The target is a transcription elongation factor GreA/GreB C-terminal domain-containing protein from Endozoicomonas.

Target sequence: MNKNQIQEALVTAMEQQWHSALNAANQAHKTASDSENKPEHQYDTLALEAAYLAHGQSERVLELEQNLLKARKLIMKEYSVDDPIGLCALAVLQDAKKHEEYFFISPVGGGMQLSIAGKTITVINPDAPVSRKLIGSYLGDEIELPTGHWQEIIALY

Starting minibinder sequence: SFEAIRLYLSTMPNFIKVLIKNIIEAIESGDDEKAIELLEWFVESLEADAKRLKNYLERIEEERQ

Folding the sequences together gives this model.
Amino acid sequence: MNKNQIQEALVTAMEQQWHSALNAANQAHKTASDSENKPEHQYDTLALEAAYLAHGQSERVLELEQNLLKARKLIMKEYSVDDPIGLCALAVLQDAKKHEEYFFISPVGGGMQLSIAGKTITVINPDAPVSRKLIGSYLGDEIELPTGHWQEIIALY
Amino acid sequence: SFEAIRLYLSTMPNFIKVLIKNIIEAIESGDDEKAIELLEWFVESLEADAKRLKNYLERIEEERQ
């Protein structure tokens, strides 16, 4: 698995997320502007709530833009078998039933799932509960995930 | 691209205008508790917007270097 493909997939997914958020924010803004033109009685709380939501969604678009720019500038560290897990590591975990999970530790895009070569890669930020269990561990270590399940780190990239 | 900041700046005047209108209406109605509540929210909102814009400017300056 090429880690440049992971970065490309992350950027593509975050671009889609940014576009979706932008469209939602534009629609919320239009709705809030239409509400302001309606007649009111006393304290137009619906117009205030709509304007507040539209403004809040535009704040999220700004945050996603910042994170997208960070994703484009990521420097993919290459990990060897003796390296402790850290930022930009791809770790493959396996449970007792041989089910595999793929985790990519990234400063941005936490919570996203990437599909690469038939594998689903879960993006986790460094502060996520799973990341706190992984960071500093080594290939071959057994760790207890926040769900209580024990898994072995069977690959590191 | 300045598309996200343009949208943010577009939504800000609408929110501010409607909030101020509600504050003034509460004052004119003699609803002092509501007026104070909304004014406190307005202050918090201005501080949040200023902080967010400052952070945005810092990001832009870093990107130009």
């Amino acid at each position: 698995m090429n880690k440049n493909q992971i970065q490309e997939a992350l950027v593509t997914a975050m671009e889609q997320q940014w576009h979706s958020a932008l469209n939602a924010a534009n629609q919320a803004h239009k709705t809030a502007s239409d509400s302001e033109n309606k007649p009111e009685h006393q304290y137009d709380t619906l117009a205030l709530e709509a304007a507040y939501l539209a403004h809040g969604q535009s704040e999220r678009v700004l945050e996603l833009e910042q994170n997208l720019l960070k994703a484009r500038k990521l420097i993919m560290k290459e990990y060897s078998v003796d390296d402790p897990i850290g930022l930009c590591a791809l770790a493959v975990l396996q449970d007792a039933k041989k089910h595999e999970e793929y985790f990519f530790i990234s400063p941005v895009g936490g919570g996203m799932q990437l599909s690469i070569a038939g594998k689903t890669i879960t993006v986790i930020n460094p502060d996520a509960p799973v990341s706190r269990k992984l960071i500093g561990s080594y290939l071959g270590d057994e760790i207890e995930l926040p769900t209580g399940h024990w898994q072995e780190i069977i690959a590191l990239y | 691209s300045f598309e996200a900041i343009r949208l943010y700046l577009s939504t800000m005047p609408n929110f501010i205008k409607v909030l101020i209108k509600n504050i003034i209406e509460a004052i004119e109605s003699g609803d002092d508790e509501k007026a104070i509540e909304l004014l406190e929210w307005f202050v918090e909102s201005l501080e949040a917007d200023a902080k967010r814009l400052k952070n945005y400017l810092e990001r832009i300056e870093e990107e130009r270097q």

Every structure, gain, loss and neutral effect described here is computed rather than measured.

What happens when design 1 applies Tyr8Gln, Asn14Glu and Arg52Met to the starting binder, the initial reference? On the binder's first helix, Tyr8 touches target His55, Ser58, Glu59 and Leu62, while Asn14 makes only faint contact. On its second, Arg52 meets target Leu62 and salt-bridges Glu59.

Result: The predicted effect is strongly negative, and the edits are dropped. No reliable binding arrangement emerges, so contacts cannot explain the loss.

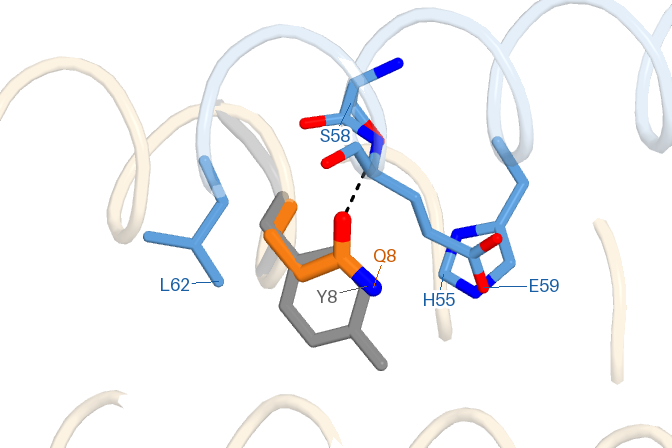
Tyr8Gln, with the old side chain gray, the new one orange, and target His55, Ser58, Glu59 and Leu62 blue. The close-ups each come from a single predicted structure, whose polar contacts are dashed; the text counts only contacts that most of the models share.

How does design 2 fare with Asn14His and Arg59Met? Asn14 skims target His29, Ser33, Glu36 and Ala51; second-helix Arg59 salt-bridges target Glu65 and touches Gln66.

Result: A positive predicted effect makes this the reference. His14 meets target Ala32 and Ala51 and hydrogen-bonds to Glu36, while Met59 lies against target Gln66 and Leu69. Fuller packing may outweigh the lost salt bridge, though neither edit is isolated.

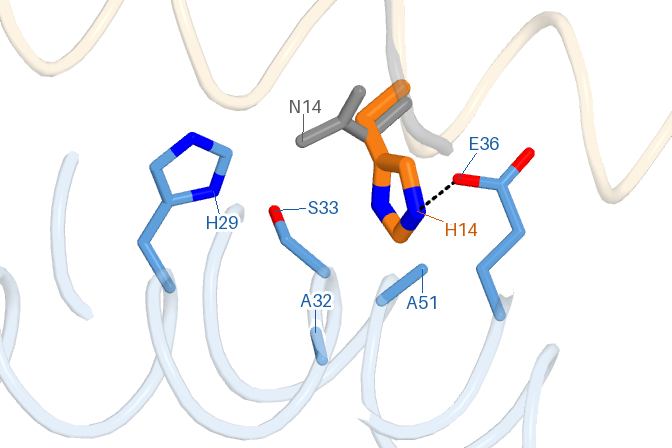
Asn14His beside target Ala32, Glu36 and Ala51.

What follows from Met12Val, Glu25Asp and Asp31Asn in design 3? On the first helix, Met12 touches and hydrogen-bonds through its backbone to target His55, and Glu25 bonds to target Tyr43's backbone. Loop residue Asp31 grazes that tyrosine.

Result: The predicted effect is negative, so the reference stays. Both hydrogen bonds disappear, and binder Leu7 and Thr11 lose packing against target Ser58. Branched valine may fit this stretch of helix less well.

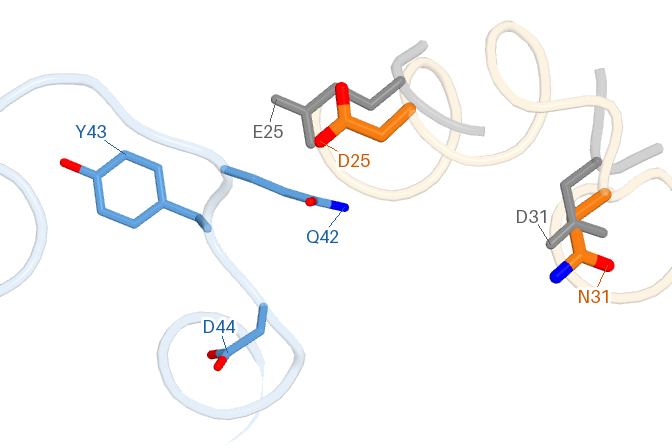
Glu25Asp and Asp31Asn near target Gln42, Tyr43 and Asp44.

What do Tyr8Leu, Ala26Gly and Glu62Arg do in design 4? Tyr8 reaches from target His55 to Leu62, first-helix Ala26 touches target Tyr43, and second-helix Glu62 brushes target Lys73.

Result: The edits are discarded after a strongly negative predicted effect. Leu8 misses target Leu62, and Gly26 and Arg62 make no lasting contact. Shorter reach and a helix-loosening glycine could both contribute.

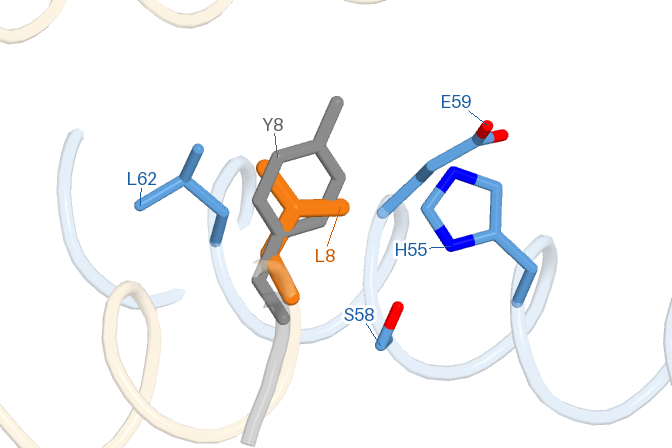
Tyr8Leu with target His55, Ser58, Glu59 and Leu62.

What if design 5 makes the first-helix edits Leu7Phe, Thr11Ser and Met12Arg? Leu7 rests against target Ala25, Asn26, His29 and Ser58. Thr11 hydrogen-bonds to target His55 and Ser58, and Met12 touches the same histidine.

Result: The predicted effect is sharply negative, leaving the reference unchanged. The binder cannot be placed reliably, perhaps because this patch needs closely matched side chains.

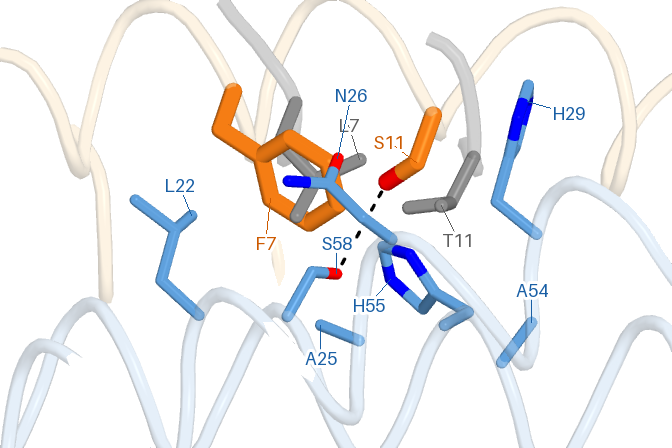
Leu7Phe and Thr11Ser among target Ala25, His29, His55 and Ser58.

How does design 6 respond to Tyr8Phe, His14Asn and Met59Arg? Tyr8 reaches target Leu62, His14 bonds to target Glu36, and Met59 touches target Gln66 and Leu69.

Result: With a negative predicted effect, it is set aside. Phe8 misses target Leu62, Asn14 loses the hydrogen bond, and Arg59 regains its salt bridge. Undoing design 2 could explain the decline, so the tyrosine hydroxyl's value remains uncertain.

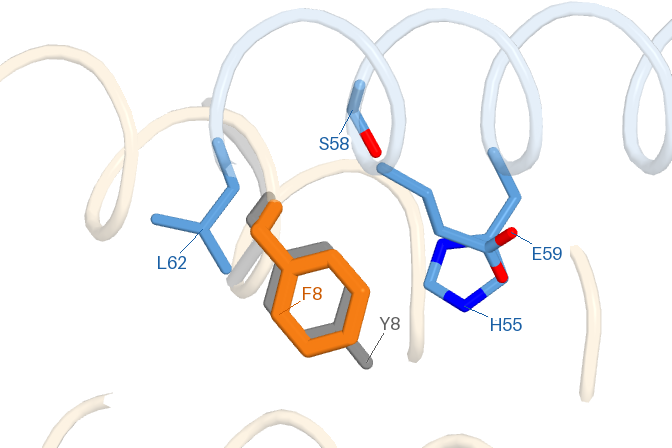
Tyr8Phe facing target His55, Ser58, Glu59 and Leu62.

What comes of Glu3Arg, Tyr8Lys and Glu63Gly in design 7? Near the binder's ends, Glu3 touches target Leu22, and Glu63 meets target Leu69 and salt-bridges Lys73. Tyr8 covers the patch around target Ser58.

Result: The predicted effect is strongly negative, and the reference holds. Without a dependable model of the complex, losing the ring and salt bridge is only a possible explanation.

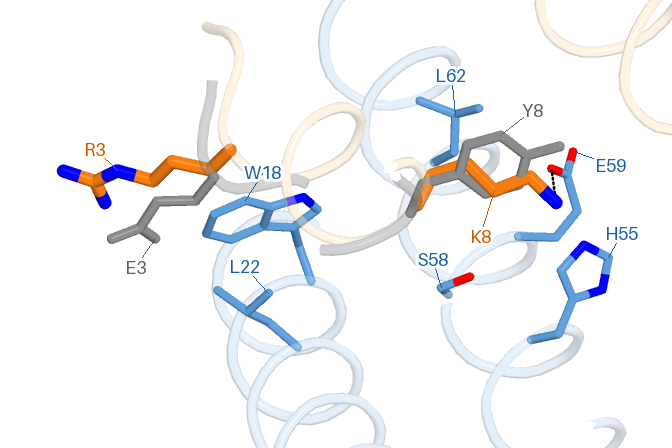
Tyr8Lys and Glu3Arg with target Trp18, Leu22, His55 and Glu59.

Where do Phe15Trp, Glu25Ala and Glu62Thr take design 8? First-helix Phe15 sits among target Leu48, Ala51, Tyr52 and His55. Glu25 bonds to target Tyr43, and Glu62 grazes target Lys73.

Result: The predicted effect is about neutral, and the edits are not kept. Trp15 retains the same partners, suggesting room for a larger aromatic ring, while Ala25 touches target Gln42.

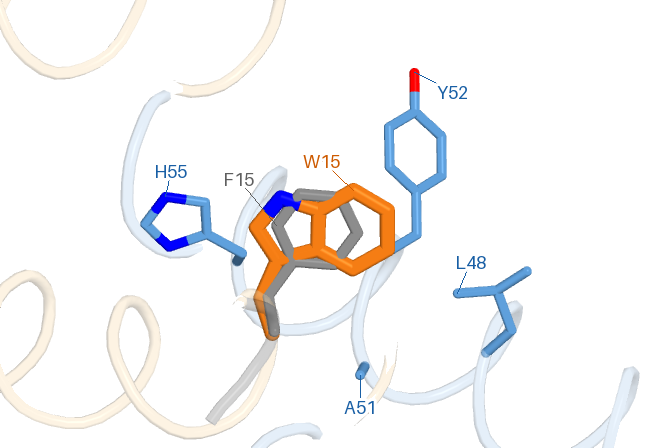
Phe15Trp among target Leu48, Ala51, Tyr52 and His55.

What happens with Ala4Glu and Thr11Leu in design 9? First-helix Ala4 lightly contacts target Trp18, Val61, Leu62 and Glu65; Thr11 bonds to target His55 and Ser58.

Result: A strongly negative predicted effect leaves the reference in place. The binder's position is uncertain, but leucine cannot form threonine's side-chain hydrogen bonds, and Glu4 might repel target Glu65.

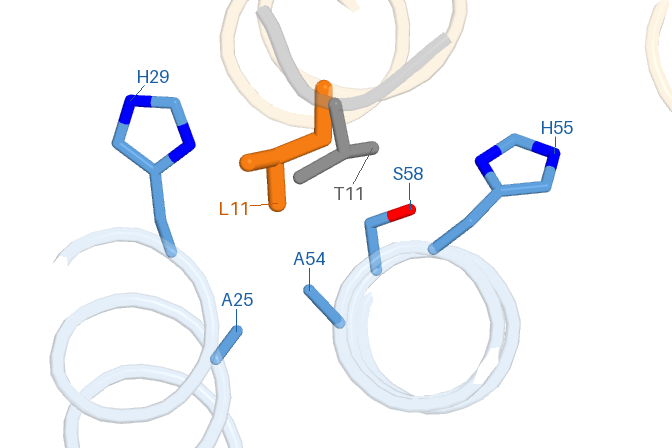
Thr11Leu near target His29, Ala54, His55 and Ser58.

How do Glu3Gly, Ala4Asn and Leu7Phe affect design 10? Glu3 touches target Leu22, Ala4 skims target Trp18 and Val61, and Leu7 lies between target Ala25 and Ser58.

Result: The predicted effect is heavily negative, and nothing carries forward. No convincing complex forms. Both designs containing Phe7 behave this way, hinting at crowding, though each has other edits.

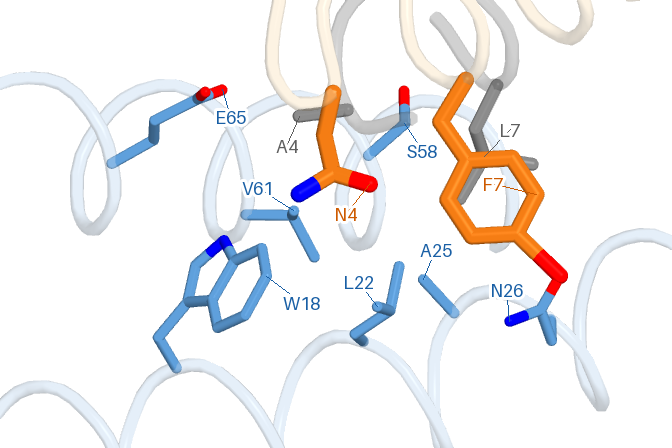
Leu7Phe and Ala4Asn beside target Trp18, Ala25, Ser58 and Val61.

What does design 11 yield with Tyr8His, Phe15Leu and Glu25His? Tyr8 and Phe15 flank target His55, Phe15 also meets target Leu48, and Glu25 bonds to target Tyr43.

Result: The reference stays, as the predicted effect is strongly negative. His8 keeps tyrosine's partners, but Leu15 misses target Leu48, and the hydrogen bonds from binder positions 12 and 25 vanish. Smaller side chains at 8 and 15 may cover the surface less well.

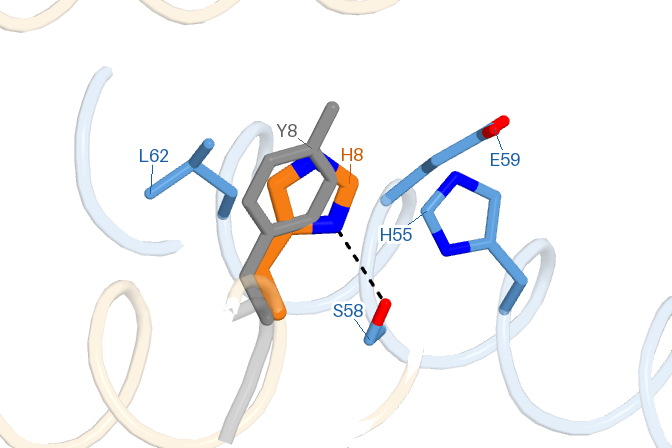
Tyr8His against target His55, Ser58, Glu59 and Leu62.

What if design 12 carries Glu25Leu, Ala26Ser and Arg52Asn? Glu25 and Ala26 touch target Tyr43; Arg52 meets target Leu62 and salt-bridges Glu59.

Result: The predicted effect is positive, and this becomes the reference. Asn52 hydrogen-bonds to target Glu59, which no longer sits close to binder Asp49, while Leu25 and Ser26 make little or no contact. Reduced repulsion between the acids may help, although no edit is tested alone.

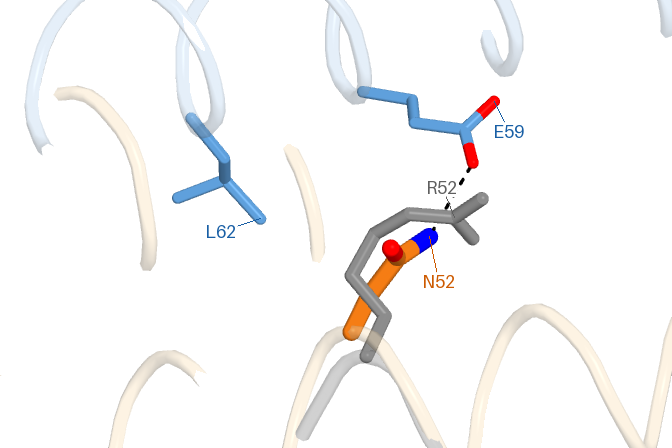
Arg52Asn beside target Glu59 and Leu62.

How does design 13 fare with Leu7Ala, Thr11Leu and Met12Leu? Leu7 and Thr11 both touch target His29 and Ser58, while Thr11 and Met12 bond to target His55.

Result: Its predicted effect is strongly negative, so it is dropped. Ala7 makes only glancing contact. Leu11 reaches target Ala25 and Ala28, but neither it nor Leu12 hydrogen-bonds to the target. Nonpolar bulk apparently cannot replace the earlier fit.

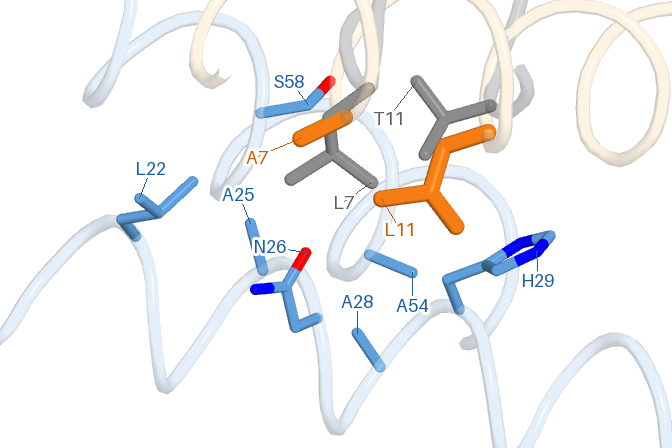
Thr11Leu and Leu7Ala among target Ala25, Ala28, His29 and Ser58.

What follows from Tyr8Thr, Lys21Asn and Met59Asn in design 14? Tyr8 spans target His55 to Leu62, first-helix Lys21 touches target Glu40, and Met59 meets target Gln66 and Leu69.

Result: The predicted effect is sharply negative, and the reference stands. Thr8 has only a hydrogen bond to target Ser58's backbone, Asn21 loses contact, and Asn59 misses target Leu69. Lost packing is a likely cause.

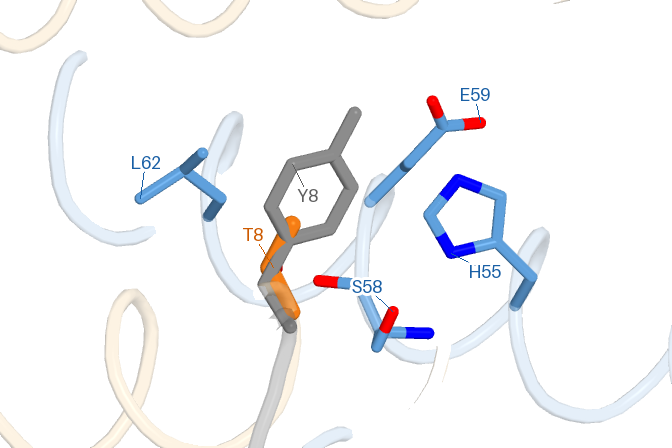
Tyr8Thr with target His55, Ser58, Glu59 and Leu62.

What do the first-helix edits Ile16Leu, Lys21Glu and Asn22His bring to design 15? Ile16 has no regular target partner, Lys21 touches target Glu40, and Asn22 touches target Leu48.

Result: The predicted effect is positive, making this the reference. His22 meets target Thr45 and Leu48, and binder Leu25 gains target Gln42. This packing may offset the loss of position 21's contact and of binder His14's bond to target Glu36, though the edits' shares are unknown.

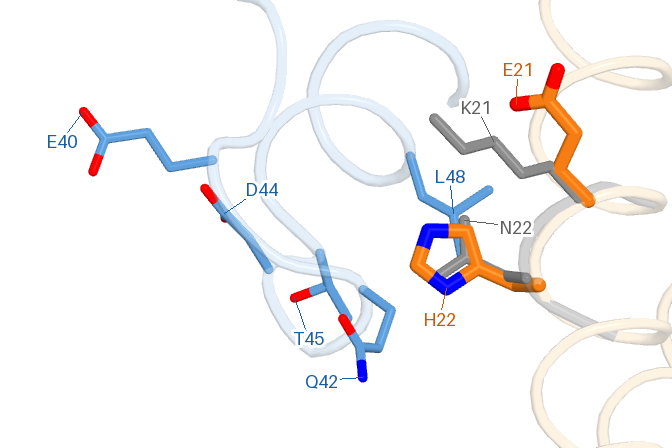
Asn22His and Lys21Glu near target Glu40, Thr45 and Leu48.

How does design 16 respond to Glu3Leu, Leu7Gln and Tyr8Ser? Glu3 touches target Leu22, while Leu7 and Tyr8 cover neighboring patches around target Ser58.

Result: A strongly negative predicted effect rules out these edits. Leu3 adds target Trp18, Gln7 hydrogen-bonds to target Ala25 and Ser58, and Ser8 bonds to target Glu59. These additions seem unable to replace the packing of the hydrophobic and aromatic pair.

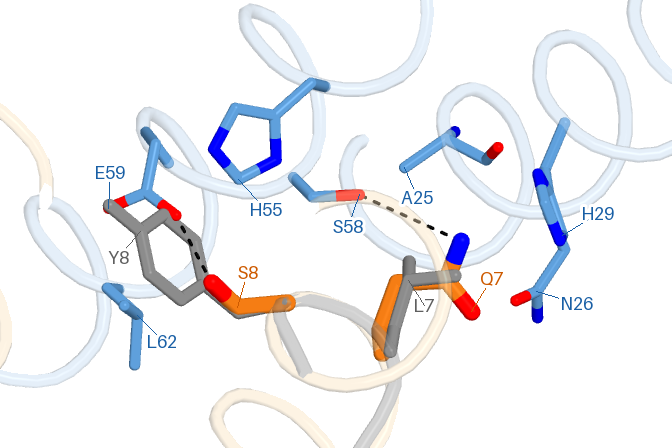
Leu7Gln and Tyr8Ser with target Ala25, Ser58 and Glu59.

What comes of Ala4Ser, Pro13Val and Glu44Asp in design 17? Ala4 brushes target Trp18 and Glu65; first-helix Pro13 and second-helix Glu44 have no lasting target contact.

Result: The predicted effect is roughly neutral, so the reference remains. Ser4 hydrogen-bonds to target Trp18 and Glu65, but binder His22 loses target Thr45 and binder Glu63 loses its salt bridge. The changes may cancel.

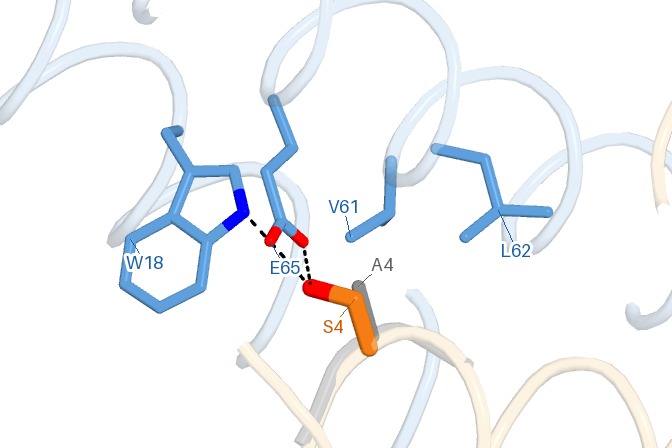
Ala4Ser beside target Trp18, Val61, Leu62 and Glu65.

Which design is best overall? Design 15, which also carries the edits of designs 2 and 12, has a confidently modelled interface and a strongly positive predicted effect relative to the start.

Its sequence: SFEAIRLYLSTMPHFLKVLIEHIILSIESGDDEKAIELLEWFVESLEADAKNLKNYLEMIEEERQ

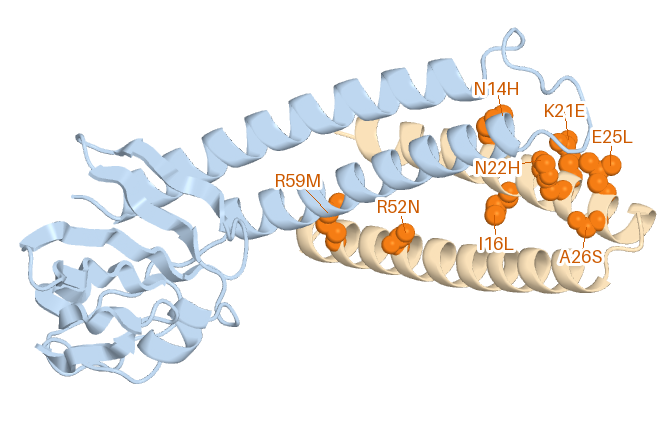
The final complex, with the target pale blue, the binder pale orange, and side chains that differ from the start as orange spheres.

What does this target want from a binder? The predictions favor a first helix fitted closely around target His29, His55 and Ser58: medium-sized, nonpolar Leu7, aromatic Tyr8, small hydrogen-bonding Thr11 and flexible Met12. Beside them, binder position 15 suits phenylalanine or tryptophan against target Leu48 and Tyr52.

Around this core, they favor histidines at binder positions 14 and 22, neutral polar Asn52 facing target Glu59, and Met59 reaching target Leu69. Binder position 25 is tolerant, and position 4 accepts alanine or serine. They disfavor replacing binder Tyr8, resizing Leu7 or making it polar, and giving up Thr11's hydrogen bonds. Because the edits always come in groups, each single-position preference is an inference.